Engineer: The starting design is a nanobody against an archaeal DUF59 domain-containing protein.

Target: MPMMTDLAEEVRKALAKLRNPVSNAPEIFLECDVVIEKMGENILHIILYARDPYSPKLLIYAEAAKRIASKTPGVAKVYVEVRNHFMAEQINLMLNG

Starting nanobody: QVQLQESGGGLVQAGGSLRLSCAASGGTSSIKIMAWFRQAPGKAREFAAGIFVRGGGTDYEDSVKGRFTISRDNAKNTMYLQMNSLKPEDTAVYYCAAIVVVYDEDGDYGDAEIYWGKGTQVTVSS

Predicted structure:
């Protein structure tokens, strides 16, 4: 199991492994500014700042970030928050409600 | 692909009401979000109201909250925008938009695209 100070970096590495199957691009990082904050020993808050506020794929990235981070060893709870997107409030309710 | 047809635009006096419709056809089973955007002359297109197809959650731009109501008839694949207490600054071309989301067979990766209607003119006279 990684040390607590490494957990955010392990999650960042895991998110980067999600690649577009055609372009092989790590789309989450190309389309979002990604901030990962520790909220407790095994609890993470991932904030996705959309670079395109009208991105149609933002929901996909948010759902993937939650799924991938939740499966990372040492993570007990993940909160994913979207910012700078026209449907951010509803996306956030769906992800965290 | 998804096709969107707006209707219901027109000329109305300030304080009046209009109801816009957007009928969706084509690959409509993959539509996740539908929305209304508007573009006033000389301005950028801006979000007005949106609705999640599943669950019906809605979001509104602050300037239209309390005056506009977005709704959807799932059986008809049609979205509506009820616009009340209209003001001259609501004058714009209103565009229907749909976000289509498709996941691969395993559900591990998805893609999305936004489709636009041709727009319908709303003019609010003082």
């Amino acid at each position: 199991m990684p040390m607590m100070t490494d957990l955010a970096e392990e999650v960042r590495k895991a998110l980067a492994k999600l690649r577009n199957p055609v372009s092989n691009a790590p789309e989450i990082f190309l389309e979002c500014d990604v901030v990962i904050e520790k909220m407790g020993e095994n609890i993470l808050h991932i904030i996705l700042y959309a670079r395109d506020p009208y991105s149609p794929k933002l929901l996909i990235y948010a759902e993937a970030a939650k799924r991938i981070a939740s499966k990372t060893p040492g993570v007990a709870k993940v909160y994913v928050e979207v910012r700078n997107h026209f449907m951010a409030e509803q996306i956030n309710l769906m992800l965290n409600g | 692909q998804v096709q969107l047809q707006e209707s219901g635009g027109g000329l109305v006096q300030a304080g009046g009401s209009l109801r816009l419709s957007c009928a969706a056809s084509g690959g409509t089973s993959s539509i996740k979000i539908m929305a209304w955007f508007r573009q006033a002359p000389g301005k950028a297109r801006e979000f007005a109201a949106g609705i999640f197809v599943r669950g019906g959650g809605t979001d509104y731009e602050d300037s239209v909250k309390g005056r506009f109501t977005i709704s959807r008839d799932n059986a008809k694949n049609t979205m509506y925008l009820q616009m009340n207490s209209l003001k001259p600054e609501d004058t714009a071309v209103y565009y229907c938009a749909a976000i289509v989301v498709v996941y691969d067979e395993d559900g591990d990766y998805g893609d999305a695209e936004i489709y636009w209607g041709k727009g319908t003119q709303v003019t609010v006279s003082s």

How does it sit?

Analyst: These structures and binding effects, however plausible, are computed rather than measured. Numbering runs sequentially along each chain. The binder's framework residues F37 and F47, with I33 in CDR1 and F52 in CDR2, cover a largely hydrophobic target patch of Y54, F86, M87, I91 and M94. CDR3 lies across the target's P56, K57 and I60 and reaches its loop around N20.

Engineer: What does I33L+G57T do? The binder's I33 rests on the target's M87, and G57 in CDR2 grazes Q90.

Analyst: It ranks worse. Both new residues keep the old contacts, but the binder's D59 loses M87 and its I99 loses F86. The fit may shift, though either mutation could be responsible.

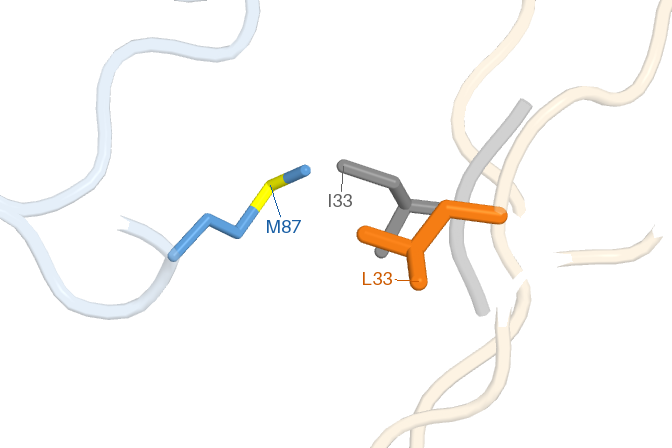
I33L beside the target's M87, with the old side chain gray, the new one orange and target residues blue. In every panel, a dashed line is a polar contact in that particular model; the text follows the consensus of the predictions, so the two can differ.

Engineer: And G50A, at a CDR2 glycine just brushing the target's M87?

Analyst: Predicted binding is weaker. The methyl group meets F86 and M87, but the binder's D59 loses its contact with M87 and its hydrogen bond to the Q90 backbone. There is probably little room for a side chain here.

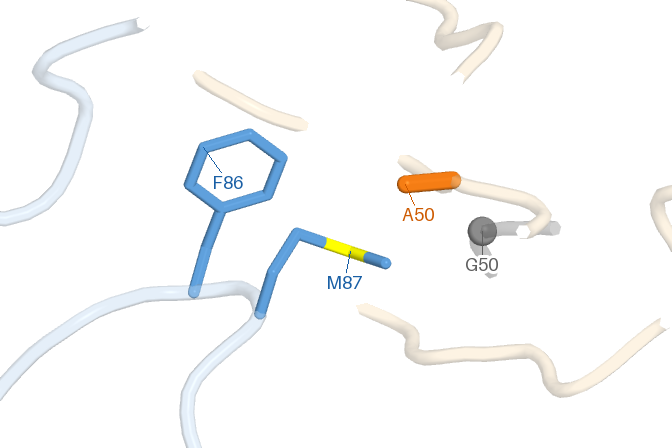
G50A with the target's F86 and M87.

Engineer: Take G50R+D59A+Y109F+D111E. Besides G50, that changes D59, which lies against the target's M87 and Q90; Y109 in CDR3, hydrogen bonded to N20, E27 and K57; and D111, salt bridged to K57.

Analyst: It ranks far worse, with no reliable pose to inspect. Arginine may crowd a site that already disfavors alanine, and phenylalanine lacks tyrosine's bonding hydroxyl, but the effects cannot be separated.

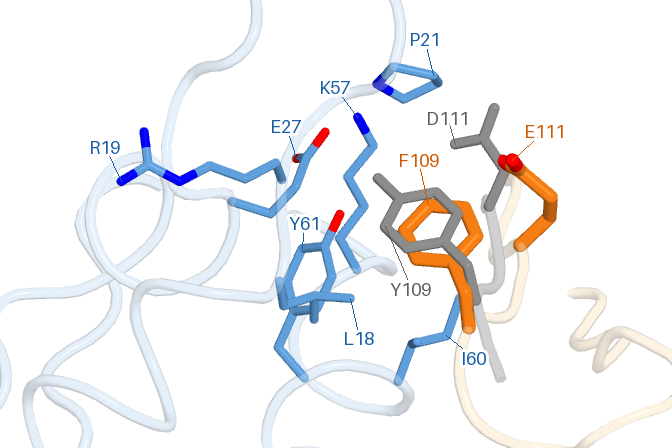
Y109F and D111E near target residues including P21, E27 and K57.

Engineer: What about I51R+G57T+D111F+A112V? I51 in CDR2 skims the target's M87, G57 skims Q90, D111 pairs with K57, and A112 nestles against P56 and K57.

Analyst: This design is much less likely to bind, by the model, and its placement is uncertain. Phenylalanine cannot form the salt bridge and valine needs more room than alanine, so either might contribute.

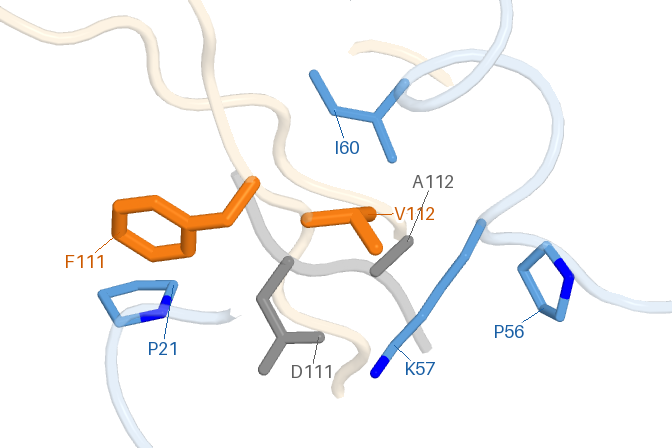
A112V and D111F with the target's P21, P56, K57 and I60.

Engineer: How does I114Y fare? That CDR3 isoleucine hardly reaches the target's P56.

Analyst: It is predicted to bind more tightly and becomes the working design. Tyrosine lies against the target's Y54 and P56 and hydrogen bonds to the Y54 backbone. Its longer reach apparently fills a gap, with aromatic rings being good partners for proline.

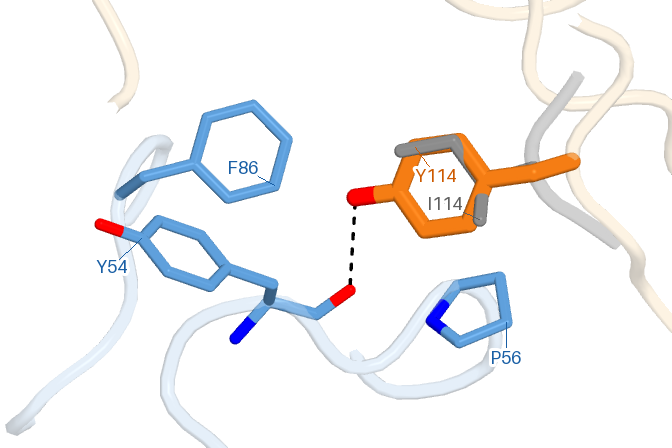
I114Y with the target's Y54, P56 and F86.

Engineer: On that background, consider A35M+Y109F. A35 in CDR1 lightly touches the target's F86, and Y109 bonds to N20, E27 and K57.

Analyst: Predicted binding is far weaker. Phenylalanine stays against P21 and E27 but loses those hydrogen bonds. Methionine presses on F86, while the binder's T58 and D59 lose their bonds to Q90. Crowding, the missing hydroxyl or both could explain it.

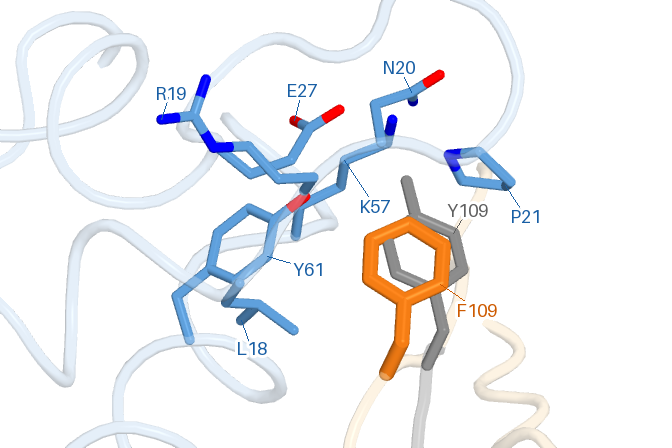
Y109F near target residues including N20, P21, E27 and K57.

Engineer: Then F52T+D108Q+D111W+A112Q? F52 now spans the target's L59, M87, Q90, I91 and M94. In CDR3, D108 grazes L18 and R67, D111 pairs with K57, and A112 abuts P56 and K57.

Analyst: It ranks much worse, and no dependable complex emerges. The design shrinks a hydrophobic side chain, removes the salt bridge's acid and enlarges a snug alanine, any of which might hurt.

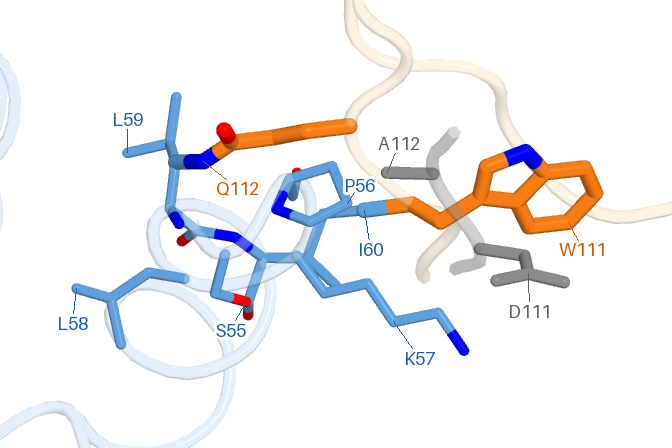
A112Q and D111W beside the target's S55 through I60.

Engineer: What happens with G57S+D108E+D111A+E113R? G57 skims the target's Q90, D108 skims L18 and R67, D111 bridges to K57, and E113 in CDR3 brushes P56.

Analyst: The combination is computed to be unfavorable. E108 gains a salt bridge to R67, but A111 gives up the one to K57, and the binder's D59 loses its bond to Q90. S57 and R113 stay marginal. The new ion pair seems insufficient to offset the rest.

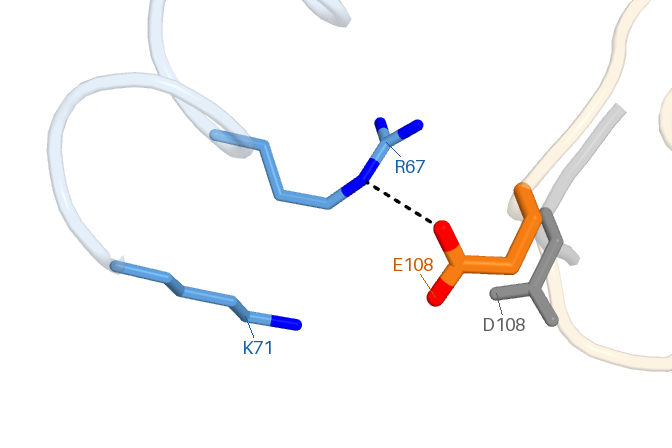
D108E with the target's R67 and K71.

Engineer: Now D108Y+Y114L. D108 has only glancing contact with the target's L18 and R67, while Y114 holds Y54 and P56.

Analyst: It is predicted to bind more weakly. Y108 settles against L18, and its backbone bonds to R67. However, L114 retains only P56, and the binder's Y109 loses its bonds to N20 and K57. The lost polar contacts may outweigh the gains.

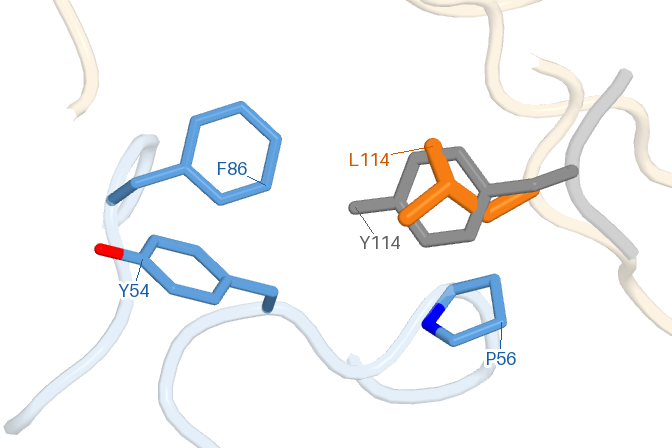
Y114L with the target's Y54, P56 and F86.

Engineer: And Y114L alone, replacing that same tyrosine against the target's Y54 and P56?

Analyst: That ranks far worse than the working design. Leucine scarcely reaches either residue and cannot make the hydrogen bond. Like the original isoleucine, it seems too short. The milder loss with D108Y present suggests that Y108 partly compensates.

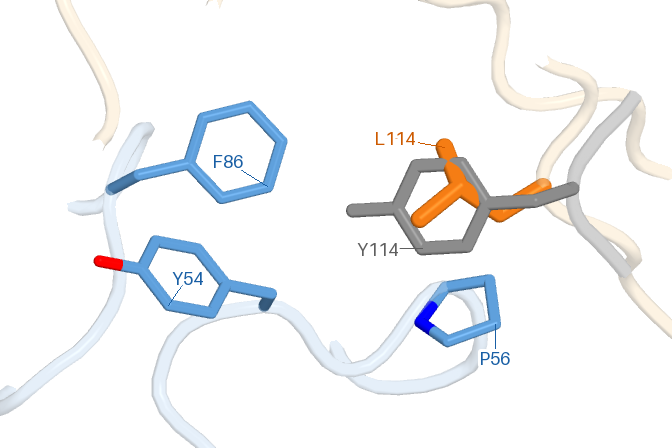
Y114L alone, beside the target's Y54, P56 and F86.

Engineer: What of F52L+D108Y? F52 covers the target's L59 and its patch from M87 to M94, and D108 sits loosely by L18 and R67.

Analyst: Predicted binding is stronger, so both mutations enter the working design. Leucine gives up L59 but keeps M87, Q90, I91 and M94, while Y108 only brushes L18. These contacts do not explain the gain. The previous comparison hints that D108Y helps, but F52L is never tested alone.

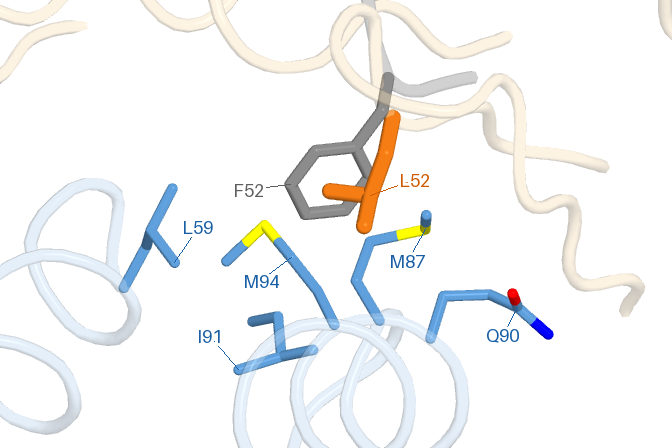
F52L with the target's L59, M87, Q90, I91 and M94.

Engineer: How about G57N, where the binder's glycine grazes the target's M87 and Q90?

Analyst: It is less likely to bind, by the model, although asparagine makes fuller contact with Q90. Designs with threonine or serine here also rank worse, albeit alongside other mutations. Perhaps CDR2 needs a backbone shape that glycine adopts most easily.

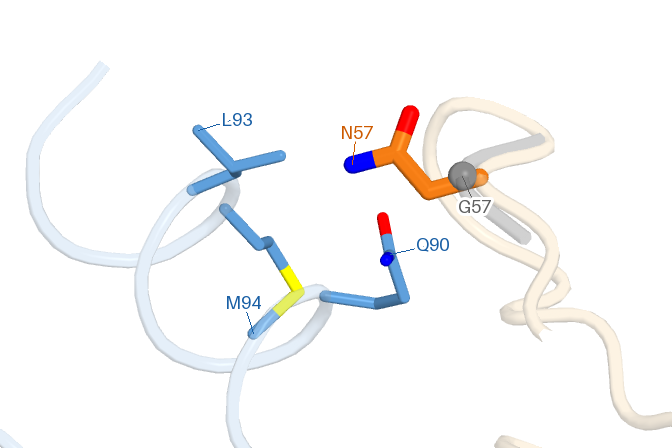
G57N with the target's Q90, L93 and M94.

Engineer: Consider L52I+T58G+I99L+V101Y. In CDR2, L52 covers the target's M87, Q90, I91 and M94, and the T58 backbone bonds to Q90. In CDR3, I99 touches P56 and F86, and V101 touches I60.

Analyst: The set is computed to be strongly unfavorable. G58 keeps the backbone bond and Y101 still meets I60, but I52 loses M87, L99 loses F86, and the binder's Y103 loses its bond to E63. Despite new contacts from its F47 and D59, the altered shapes presumably fit less well.

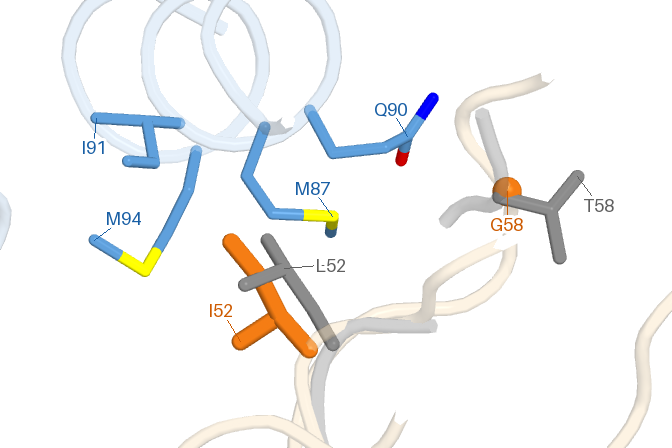
L52I and T58G with the target's M87, Q90, I91 and M94.

Engineer: And Y109W? In the working design, this tyrosine leans on the target's L18 and hydrogen bonds to E27.

Analyst: It ranks about the same, so tyrosine stays. Tryptophan covers L18, P21 and E27 without that bond. Its broader ring may make up for the missing polar contact.

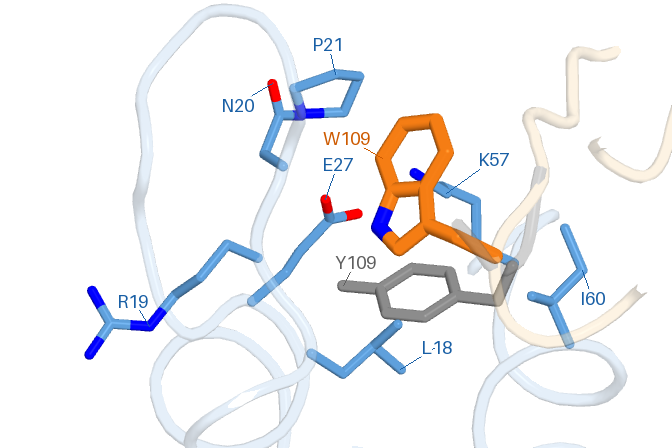
Y109W near target residues including L18, P21 and E27.

Engineer: What does G107L+E113V do? These CDR3 residues just skirt the target's R67 and P56, respectively.

Analyst: Predicted binding is essentially unchanged, and neither is kept. L107 grazes L18 and V113 grazes P56. The binder's R54 gains contact with M94 and its Y109 gains contact with E27, but the G110 backbone loses a bond to K57. These shifts may cancel.

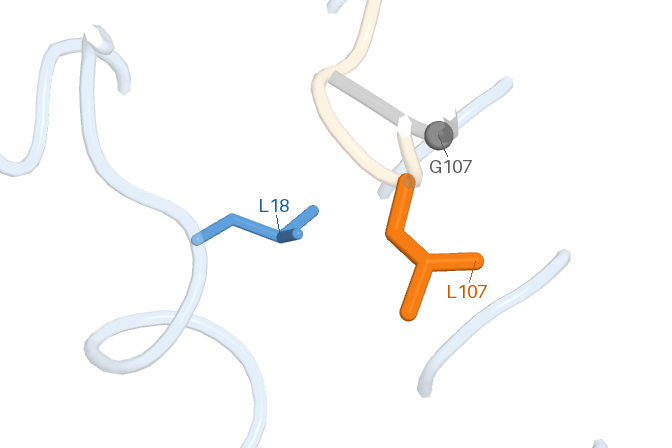
G107L with the target's L18.

Engineer: And I51L+D104G+G110N+E113Y? I51 skims the target's M87. In CDR3, D104 has no stable partner, the G110 backbone bonds to K57, and E113 skims P56.

Analyst: It ranks better, and the whole set is carried forward. L51 and Y113 remain peripheral, G104 has no steady contact, and N110 loses the K57 bond, only grazing I60 and R67. The binder's Y108 and Y109 lie closer against L18 and E27, while L52 loses M87 and I91, and Y103 its bond to E63. CDR3 may settle differently, but no single mutation can be credited.

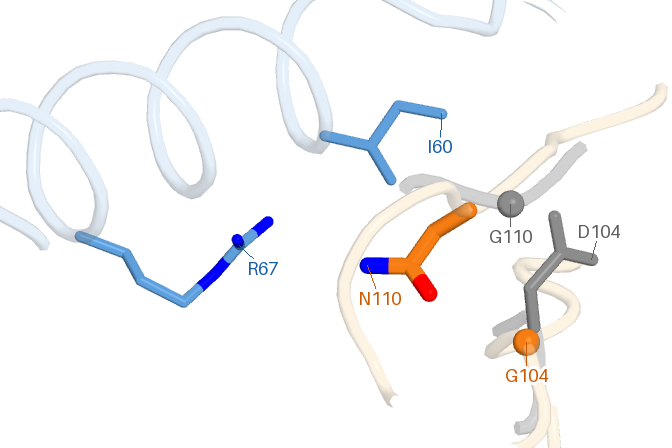
G110N and D104G with the target's I60 and R67.

Engineer: Which design is best overall?

Analyst: That one, which carries I51L+F52L+D104G+D108Y+G110N+E113Y+I114Y. It ranks far better than the start, with a confidently predicted interface.

Final nanobody: QVQLQESGGGLVQAGGSLRLSCAASGGTSSIKIMAWFRQAPGKAREFAAGLLVRGGGTDYEDSVKGRFTISRDNAKNTMYLQMNSLKPEDTAVYYCAAIVVVYGEDGYYNDAYYYWGKGTQVTVSS

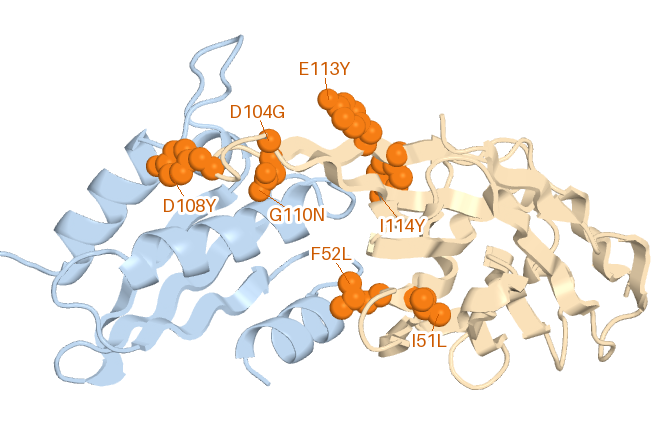
The whole final complex, with the target pale blue, the binder pale orange and side chains that differ from the start as orange spheres.

Engineer: So what does this target want from a binder?

Analyst: The predictions favor hydrophobic cover for the target's Y54, P56, I60, F86, M87 and M94, supplied by the binder's I33, F37, F47, L52, I99 and V101. The clearest preference is tyrosine at binder position 114, reaching the target's Y54 and P56 and bonding to the Y54 backbone.

They also favor aromatic residues along the target's L18 to P21 loop. The binder's Y108 meets L18 and I68, while Y109 bonds to N20, E27 and K57, with tryptophan a comparable substitute. An acidic D111 opposite the target's K57 and a small A112 beside P56 look worth keeping, although they only change together with other residues.

The predictions disfavor side chains in place of the binder's G50 and G57, and aliphatic residues such as leucine or isoleucine at 114. Extra contact is not enough if it disturbs the surrounding fit.